# Fitting a nanobody to a helical protein surface

How does a binder cover a surface where oily side chains lie among charged and polar ones? It must bury the former while leaving the latter with partners or water. The Nitrosopumilus output domain-containing protein poses this problem along a largely helical site, and the binder here is a nanobody. Every structure and every effect on binding comes from computer prediction, not measurement.

Target sequence: MDEYKIKNLNADETYRELVATVIEHVLLGISVDSLEIVNKKLKEDHSITTSEIFDHPESLKSVLISLYGNSYDSILNKIKNIFDTSISQNSISDFVSVLER

Starting nanobody: QVQLVESGGGSVQAGGSLRLSCAASGYTFSDLVFAWFRQAPGKGDERVAVIYDLFGFTNYADSVKGRFTISQDNAKNTVYLQMNSLKPEDTALYYCASISLELFPEVQPNWGQGTQVTVSS

The two are predicted to dock like this:
């Protein structure tokens, strides 16, 4: 199947980046500067960027709590609402469960 | 159902410029996130640029920041990637994706077939 001539995508790699893209969109909904601020803090504290957050839910949680404190629950609810209307894959459910802890 | 068609690829010498287009059909252009990806031989898929539907904010891979610009023309249902100061390492199949926030992740993103960009030294 990976030998098709039309397109040879690595589905796991693209899926991870797409999930990260959706969460980046949530962050922009908080404020116009949120994505830049979160990305900077992730880089400083965890040596990752927002494109990598799907594999690092604990790092994302830590940064969001540090930056937003009492507003973390509101941000978490926005993330859960995006994934609430779908039959999420186990990896998305695991990601969200780390954020909820 | 959304269909995406890329165009504008080709061969160019290092330092040159190309503009890629991703034409969307089958829906209105609102409430979608668009991304450009690239795939080079021996490398995985890399997200190059994203345009978010809120206020047109963008994000770029570090390898292209300052050289590439993603933009959107809602009247033409088209997303663009302006590529300047091209380098041989930018050689890849470039393809676009659209993501509906209401349907993700249950419904997979829409993918274009891609357009080849070849940069020679």
């Amino acid at each position: 199947m990976d030998e098709y001539k039309i397109k040879n995508l690595n589905a796991d790699e693209t899926y991870r980046e797409l999930v990260a893209t959706v969460i980046e969109h949530v962050l922009l909904g908080i404020s116009v500067d949120s994505l830049e601020i979160v990305n900077k803090k992730l880089k400083e504290d965890h040596s990752i960027t927002t494109s990598e957050i799907f594999d690092h839910p604990e790092s994302l949680k830590s940064v969001l709590i540090s930056l937003y404190g009492n507003s973390y629950d509101s941000i978490l609810n926005k993330i859960k609402n995006i994934f609430d209307t779908s039959i999420s894959q186990n990896s998305i459910s695991d990601f969200v469960s780390v954020l909820e802890r | 159902q959304v269909q995406l068609v890329e165009s504008g690829g080709g061969s160019v010498q290092a330092g040159g410029s190309l503009r890629l287009s991703c034409a969307a059909s089958g829906y209105t252009f609102s409430d979608l996130v668009f991304a450009w990806f690239r795939q080079a031989p021996g490398k995985g898929d890399e997200r190059v640029a994203v345009i978010y539907d809120l206020f047109g904010f963008t994000n770029y891979a570090d390898s292209v920041k300052g050289r590439f610009t993603i933009s959107q023309d809602n009247a033409k249902n088209t997303v663009y990637l302006q590529m300047n100061s091209l380098k041989p390492e930018d050689t890849a199949l470039y393809y676009c994706a659209s993501i509906s926030l209401e349907l993700f992740p249950e419904v997979q993103p829409n993918w274009g077939q891609g357009t080849q960009v070849t940069v020679s030294s």

Residues are numbered sequentially along each chain, without an antibody numbering scheme. Each mutant carries one swap in the nanobody and is compared with the current lead, the best design up to that point.

## The binding loops and the target's central helix

Q: Suppose the starting design acquires L101Y. Which way does predicted binding move?

A: Downward. Leu101, in the CDR3 loop, rests against target Val22 and His25. With tyrosine there, no reliable binding arrangement emerges, perhaps because the larger, stiffer ring fits poorly. The starting design remains the lead.

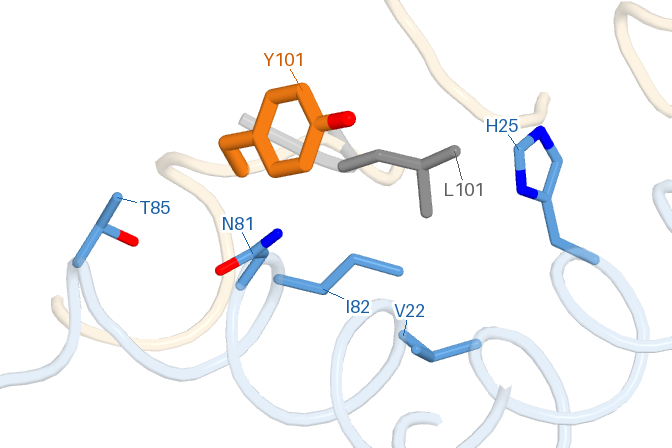
L101Y near target Val22 and His25, with the old side chain gray, the new one orange and target residues blue. These views use one predicted model apiece and draw its polar contacts as dashes; the description keeps to bonds found in a majority of the models.

Q: If L54E is the only difference from the current lead, does binding stay the same?

A: No, it is predicted to increase. Leu54 in CDR2 only grazes target His25 and Gly29, whereas glutamate hydrogen-bonds to His25. The binder's Tyr52 also gains a hold on target Thr21, and its Phe55 meets His25, though two contacts elsewhere lapse. A polar group seems more useful here than a scarcely buried leucine. This mutant becomes the lead.

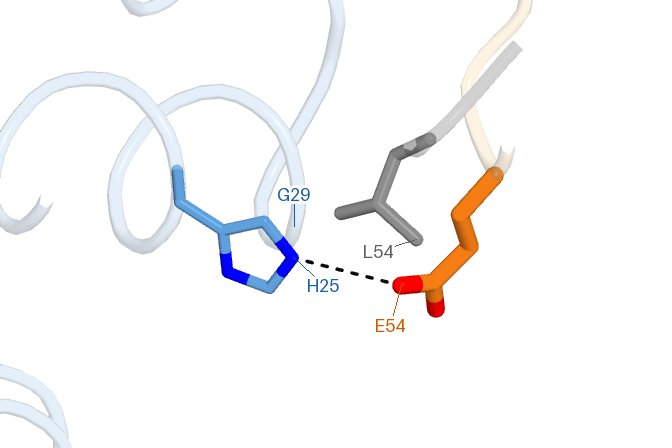
L54E beside target His25 and Gly29.

Q: With P105Y, would you expect a stronger or weaker binder?

A: Neither; the prediction is comparable to before. Pro105 in CDR3 touches target Ile92, while tyrosine lies against target Thr85 and hydrogen-bonds to it through the backbone. The binder shifts, its Glu54 releases target His25, and its Phe104 leaves target Leu18 and Val22. Gains and losses may cancel, and proline stays.

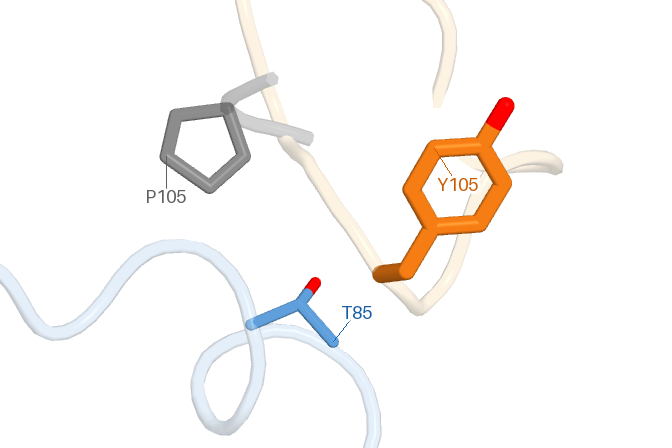
P105Y near target Thr85, with the earlier binder overlaid on the new pose.

Q: Is the Y52S mutant a stronger or weaker binder than the current lead?

A: Much weaker, by prediction. Tyr52 in CDR2 spans target Thr21, Glu24, His25 and Leu28, hydrogen-bonding to Glu24 and the Thr21 backbone. With serine, the binder finds no dependable placement. Serine keeps a hydroxyl but presumably lacks the reach and surface of the ring, so tyrosine is retained.

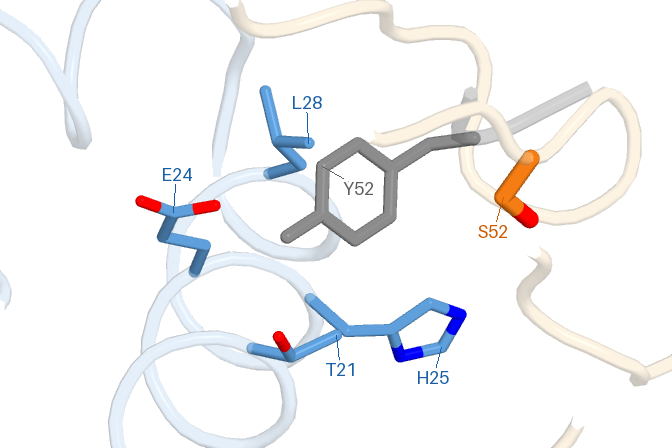
Y52S overlaid on the lead's pose, with target Thr21, Glu24, His25 and Leu28.

## Along the CDR3 loop

Q: Could E102I weaken the interaction?

A: Unlikely; modelled binding stays similar. Neither Glu102 nor isoleucine makes lasting contact with the target, so trading charge for an oily side chain appears to matter little. The lead is unchanged.

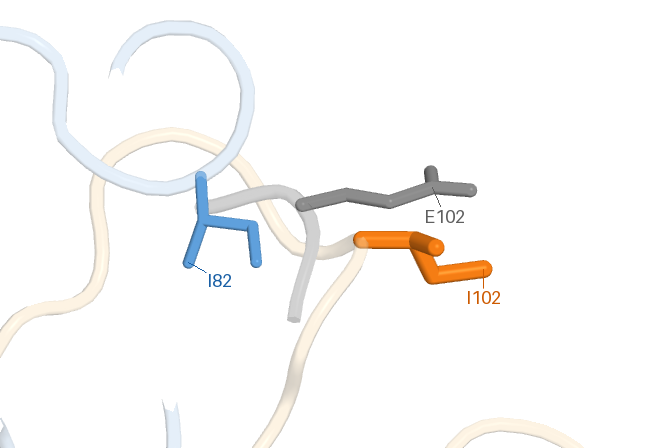
E102I near target Ile82.

Q: If the current lead, now carrying Glu54, acquires L101Y, which way does binding move?

A: Sharply downward, in the prediction. The binder's Leu101 touches both Val22 and His25 of the target, but tyrosine keeps only His25. A new hydrogen bond from binder Asp45 to target Thr14 does not compensate. Tyrosine has now fared poorly in both backgrounds, suggesting that this spot suits a compact aliphatic side chain. Leucine stays.

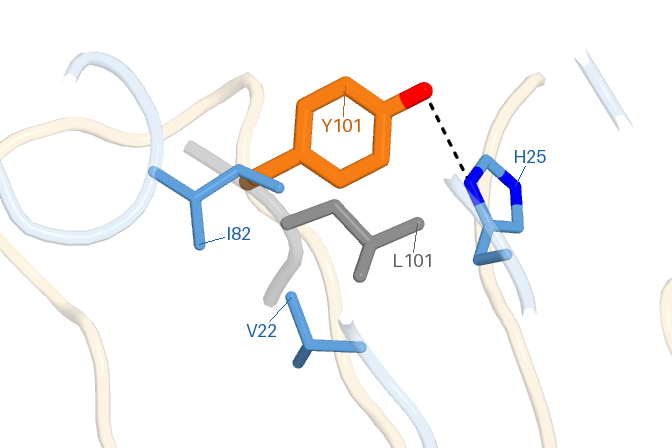
L101Y with target Val22, His25 and Ile82.

Q: With E106D as the only difference, does binding remain the same?

A: Yes, it is expected to stay about level. Glu106 leans on target Ile87, and the shorter aspartate has no consistent partner. That contact probably contributes little, and the swap is not kept.

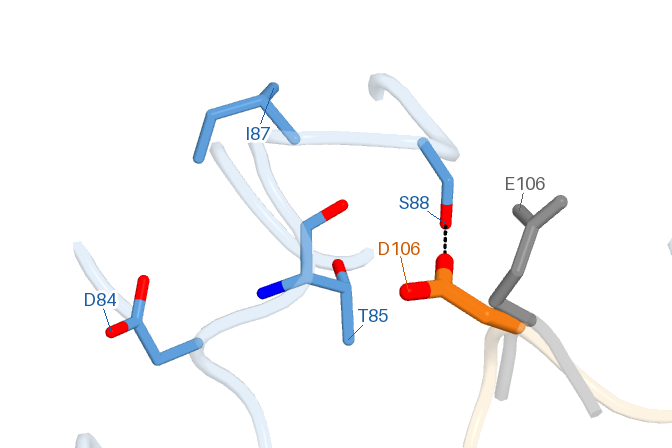
E106D near target Asp84, Thr85, Ile87 and Ser88.

## CDR2, CDR3 and the edges of the site

Q: Does making V50F give a stronger or weaker binder?

A: A far weaker one is predicted. Val50 in CDR2 just brushes target Thr21 and Glu24, yet phenylalanine leaves the complex without a convincing arrangement. Light contact need not mean spare room: the ring may crowd the helix or nearby binder side chains. Valine remains.

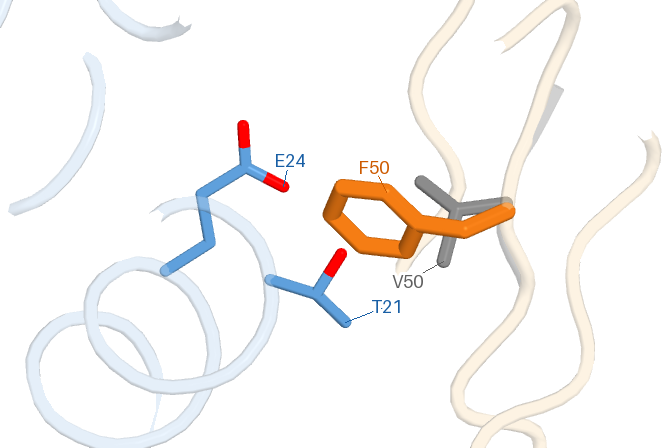
V50F overlaid on the lead's pose, beside target Thr21 and Glu24.

Q: Is the E102Y mutant stronger or weaker than the current lead?

A: Neither; its computed binding is about on par. Glu102 has no regular target partner, and even tyrosine only skims target Ile82. As with isoleucine, the side chain seems to sit outside the working interface. Glutamate stays.

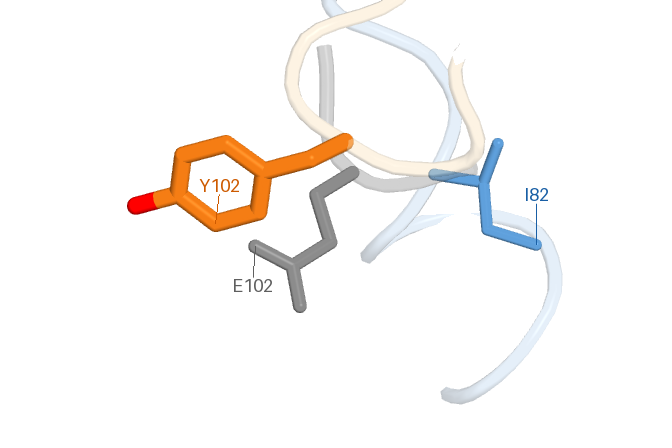
E102Y beside target Ile82.

Q: Could F57G weaken the interaction?

A: Unlikely; it is predicted to strengthen it. Phe57 in CDR2 covers target Leu28, Val32 and Leu35, while glycine hardly reaches Leu28. The binder repositions, and its framework gains contacts: Phe37 with target Leu18, Asp45 with target Thr14, and Arg47 with target Ser51. Among the losses are the hydrogen bonds from binder Glu54 to target His25 and from binder Tyr52 to the target's Thr21 backbone.

Removing the ring may let the whole face settle better, although the contacts alone do not establish why. This mutant becomes the lead, carrying both L54E and F57G.

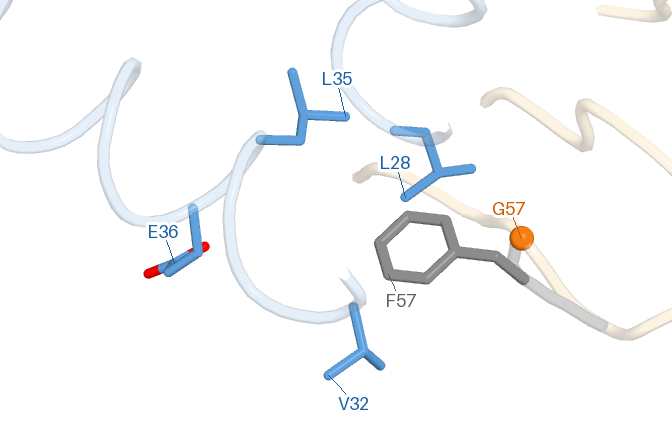
F57G with target Leu28, Val32, Leu35 and Glu36.

## Ring side chains against the helices

Q: Imagine the current lead with Y52F. Which way does binding move?

A: Downward, according to the prediction. Phenylalanine preserves the packing against target Thr21, Glu24, His25 and Leu28, but loses tyrosine's hydrogen bond to Glu24 and its contact with target Leu35. Other contacts rearrange too. The hydroxyl evidently adds something beyond the ring, so Tyr52 stays.

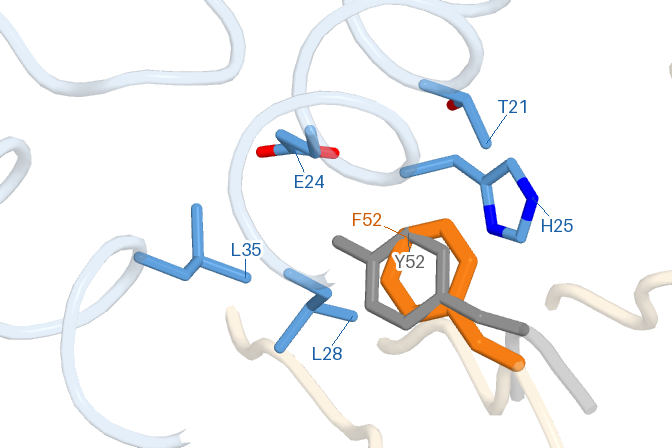
Y52F among target Thr21, Glu24, His25, Leu28 and Leu35.

Q: If P109V is the sole change, does binding hold steady?

A: No, a large decrease is predicted. Pro109 in CDR3 nestles against target Tyr15 and Leu18. Valine keeps Leu18 but exchanges Tyr15 for target Leu9, and the binder moves. Its Tyr95 loses a hydrogen bond to target Thr14, its Ala97 leaves target Leu18, and its Tyr52 leaves target Thr21. Proline restricts the backbone and may hold the loop in a shape that fits. It is retained.

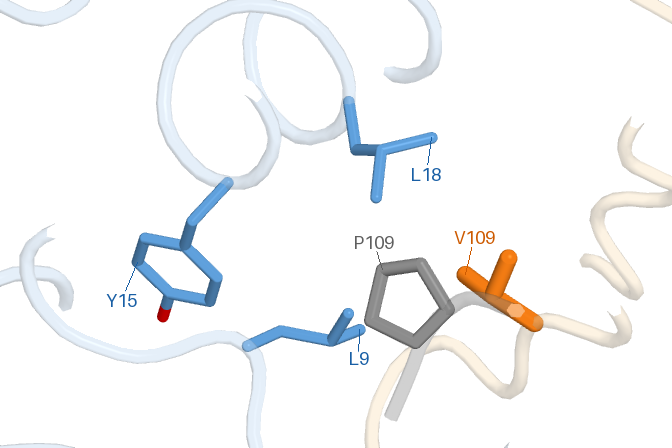
P109V near target Leu9, Tyr15 and Leu18.

Q: Would you call the result of F104Y stronger or weaker?

A: Neither; predicted binding is comparable. Phe104 in CDR3 sits among target Tyr15, Val19, Phe83 and Ile92, while tyrosine only grazes target Ile82, Asp84 and Thr85. Binder Glu106 also moves away from the like charge of target Asp84, which might help, but the contacts do not really explain why so much lost packing costs so little. The lead keeps phenylalanine.

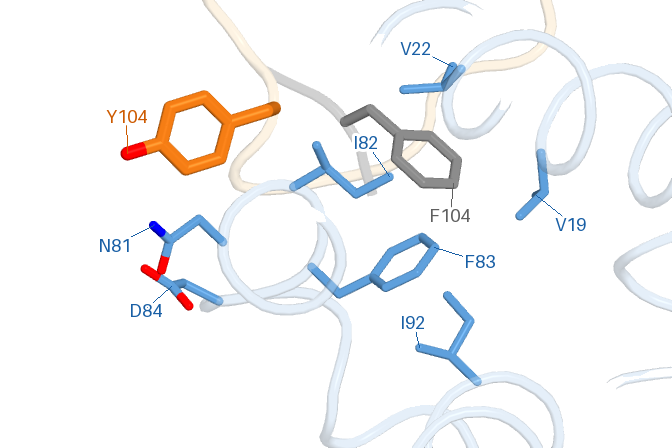
F104Y with target Val19, Ile82, Phe83, Asp84 and Ile92.

Q: Is the Y52I mutant a stronger or weaker binder than the current lead?

A: Far weaker, as modelled. Tyrosine's broad contact with the target and its hydrogen bond to Glu24 give way to a complex with no trustworthy pose. Hydrophobicity alone seems insufficient, since branched isoleucine cannot reproduce a flat ring. The swap is dropped.

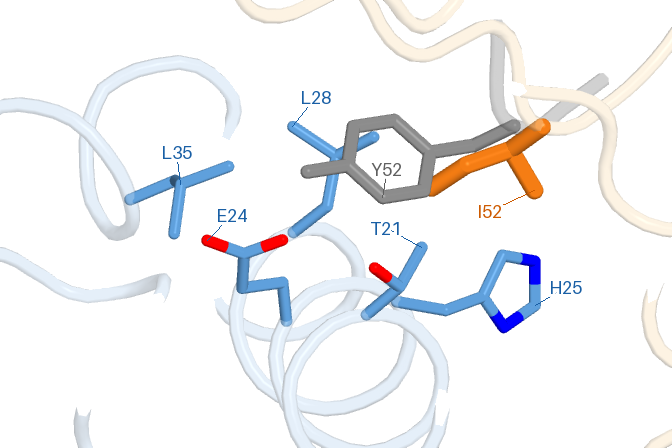
Y52I overlaid on the lead's pose, with target Thr21, Glu24, His25, Leu28 and Leu35.

Q: Could P105S weaken the interaction?

A: Yes, the prediction is that it does. In this lead, Pro105 rests on target Phe83, whereas serine merely brushes target Ile87. Binder Phe104 also loses target Val19 and Phe83, despite new contacts from binder Glu106 and Val107. Since tyrosine is tolerated here in an earlier lead, the trouble may be serine's small, polar side chain more than the loss of rigidity. Proline stays.

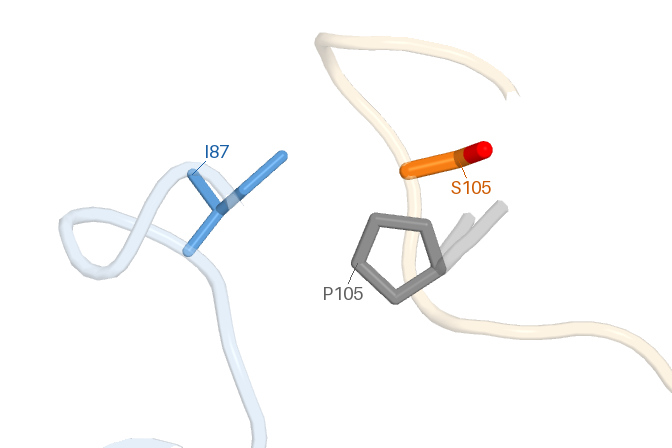
P105S near target Ile87, with the earlier binder overlaid on the new pose.

Q: If the current lead acquires Y52H, which way does binding move?

A: Downward, in the computed result. Like tyrosine, histidine lies against target Thr21, Glu24, His25 and Leu28 and hydrogen-bonds to Glu24, and it adds a bond to His25. However, it misses target Leu35, the binder shifts, and the framework contacts gained with F57G disappear. A ring and a hydrogen bond apparently also need tyrosine's length and geometry. The lead is unchanged.

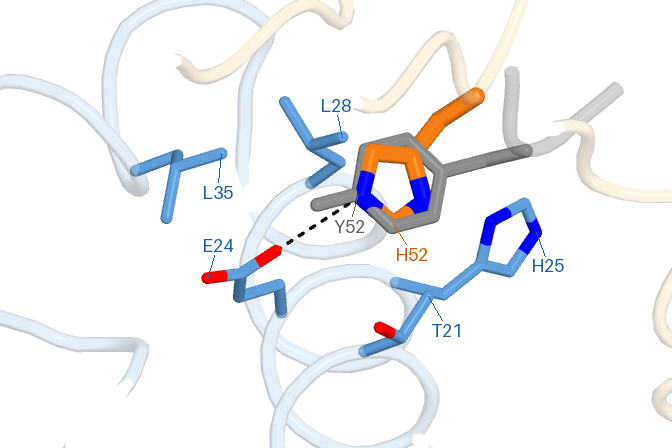
Y52H among target Thr21, Glu24, His25, Leu28 and Leu35.

## The whole interface

The best design carries L54E and F57G. It is predicted to bind far better than the starting nanobody, with moderate confidence in the modelled interface.

Final sequence: QVQLVESGGGSVQAGGSLRLSCAASGYTFSDLVFAWFRQAPGKGDERVAVIYDEFGGTNYADSVKGRFTISQDNAKNTVYLQMNSLKPEDTALYYCASISLELFPEVQPNWGQGTQVTVSS

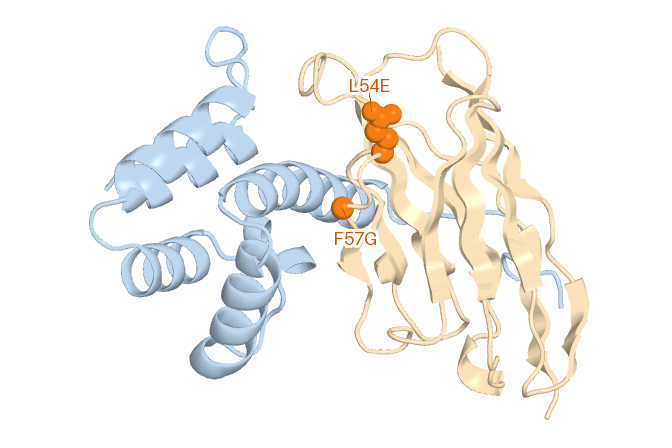
The final complex, with the target pale blue, the binder pale orange and the swapped positions, L54E and F57G, as orange spheres.

What does this target want? The predictions favor tyrosine at binder position 52, laying a ring across the helix and offering a hydroxyl to target Glu24. Phenylalanine and histidine fall short, and serine and isoleucine fare much worse. They also favor compact nonpolar residues at close-fitting spots: Val50 by target Thr21, Leu101 by target Val22 and His25, Pro109 by target Tyr15 and Leu18, and Pro105 by target Phe83.

The binder's framework supplies further contacts, none tested by a swap. Its Phe37 and Trp111 cover target Thr14 and Leu18, while its Arg47 and Asp62 form salt bridges with target Glu24 and Lys43, respectively.

In CDR2, the predictions prefer glycine to phenylalanine at 57 and glutamate to leucine at 54, although the hydrogen bond from Glu54 does not persist in the final model. Binder positions 102, 104 and 106 tolerate the swaps tried. The changes they argue against are aromatic bulk at 50 or 101, serine at 105, valine at 109, and every tested replacement of Tyr52.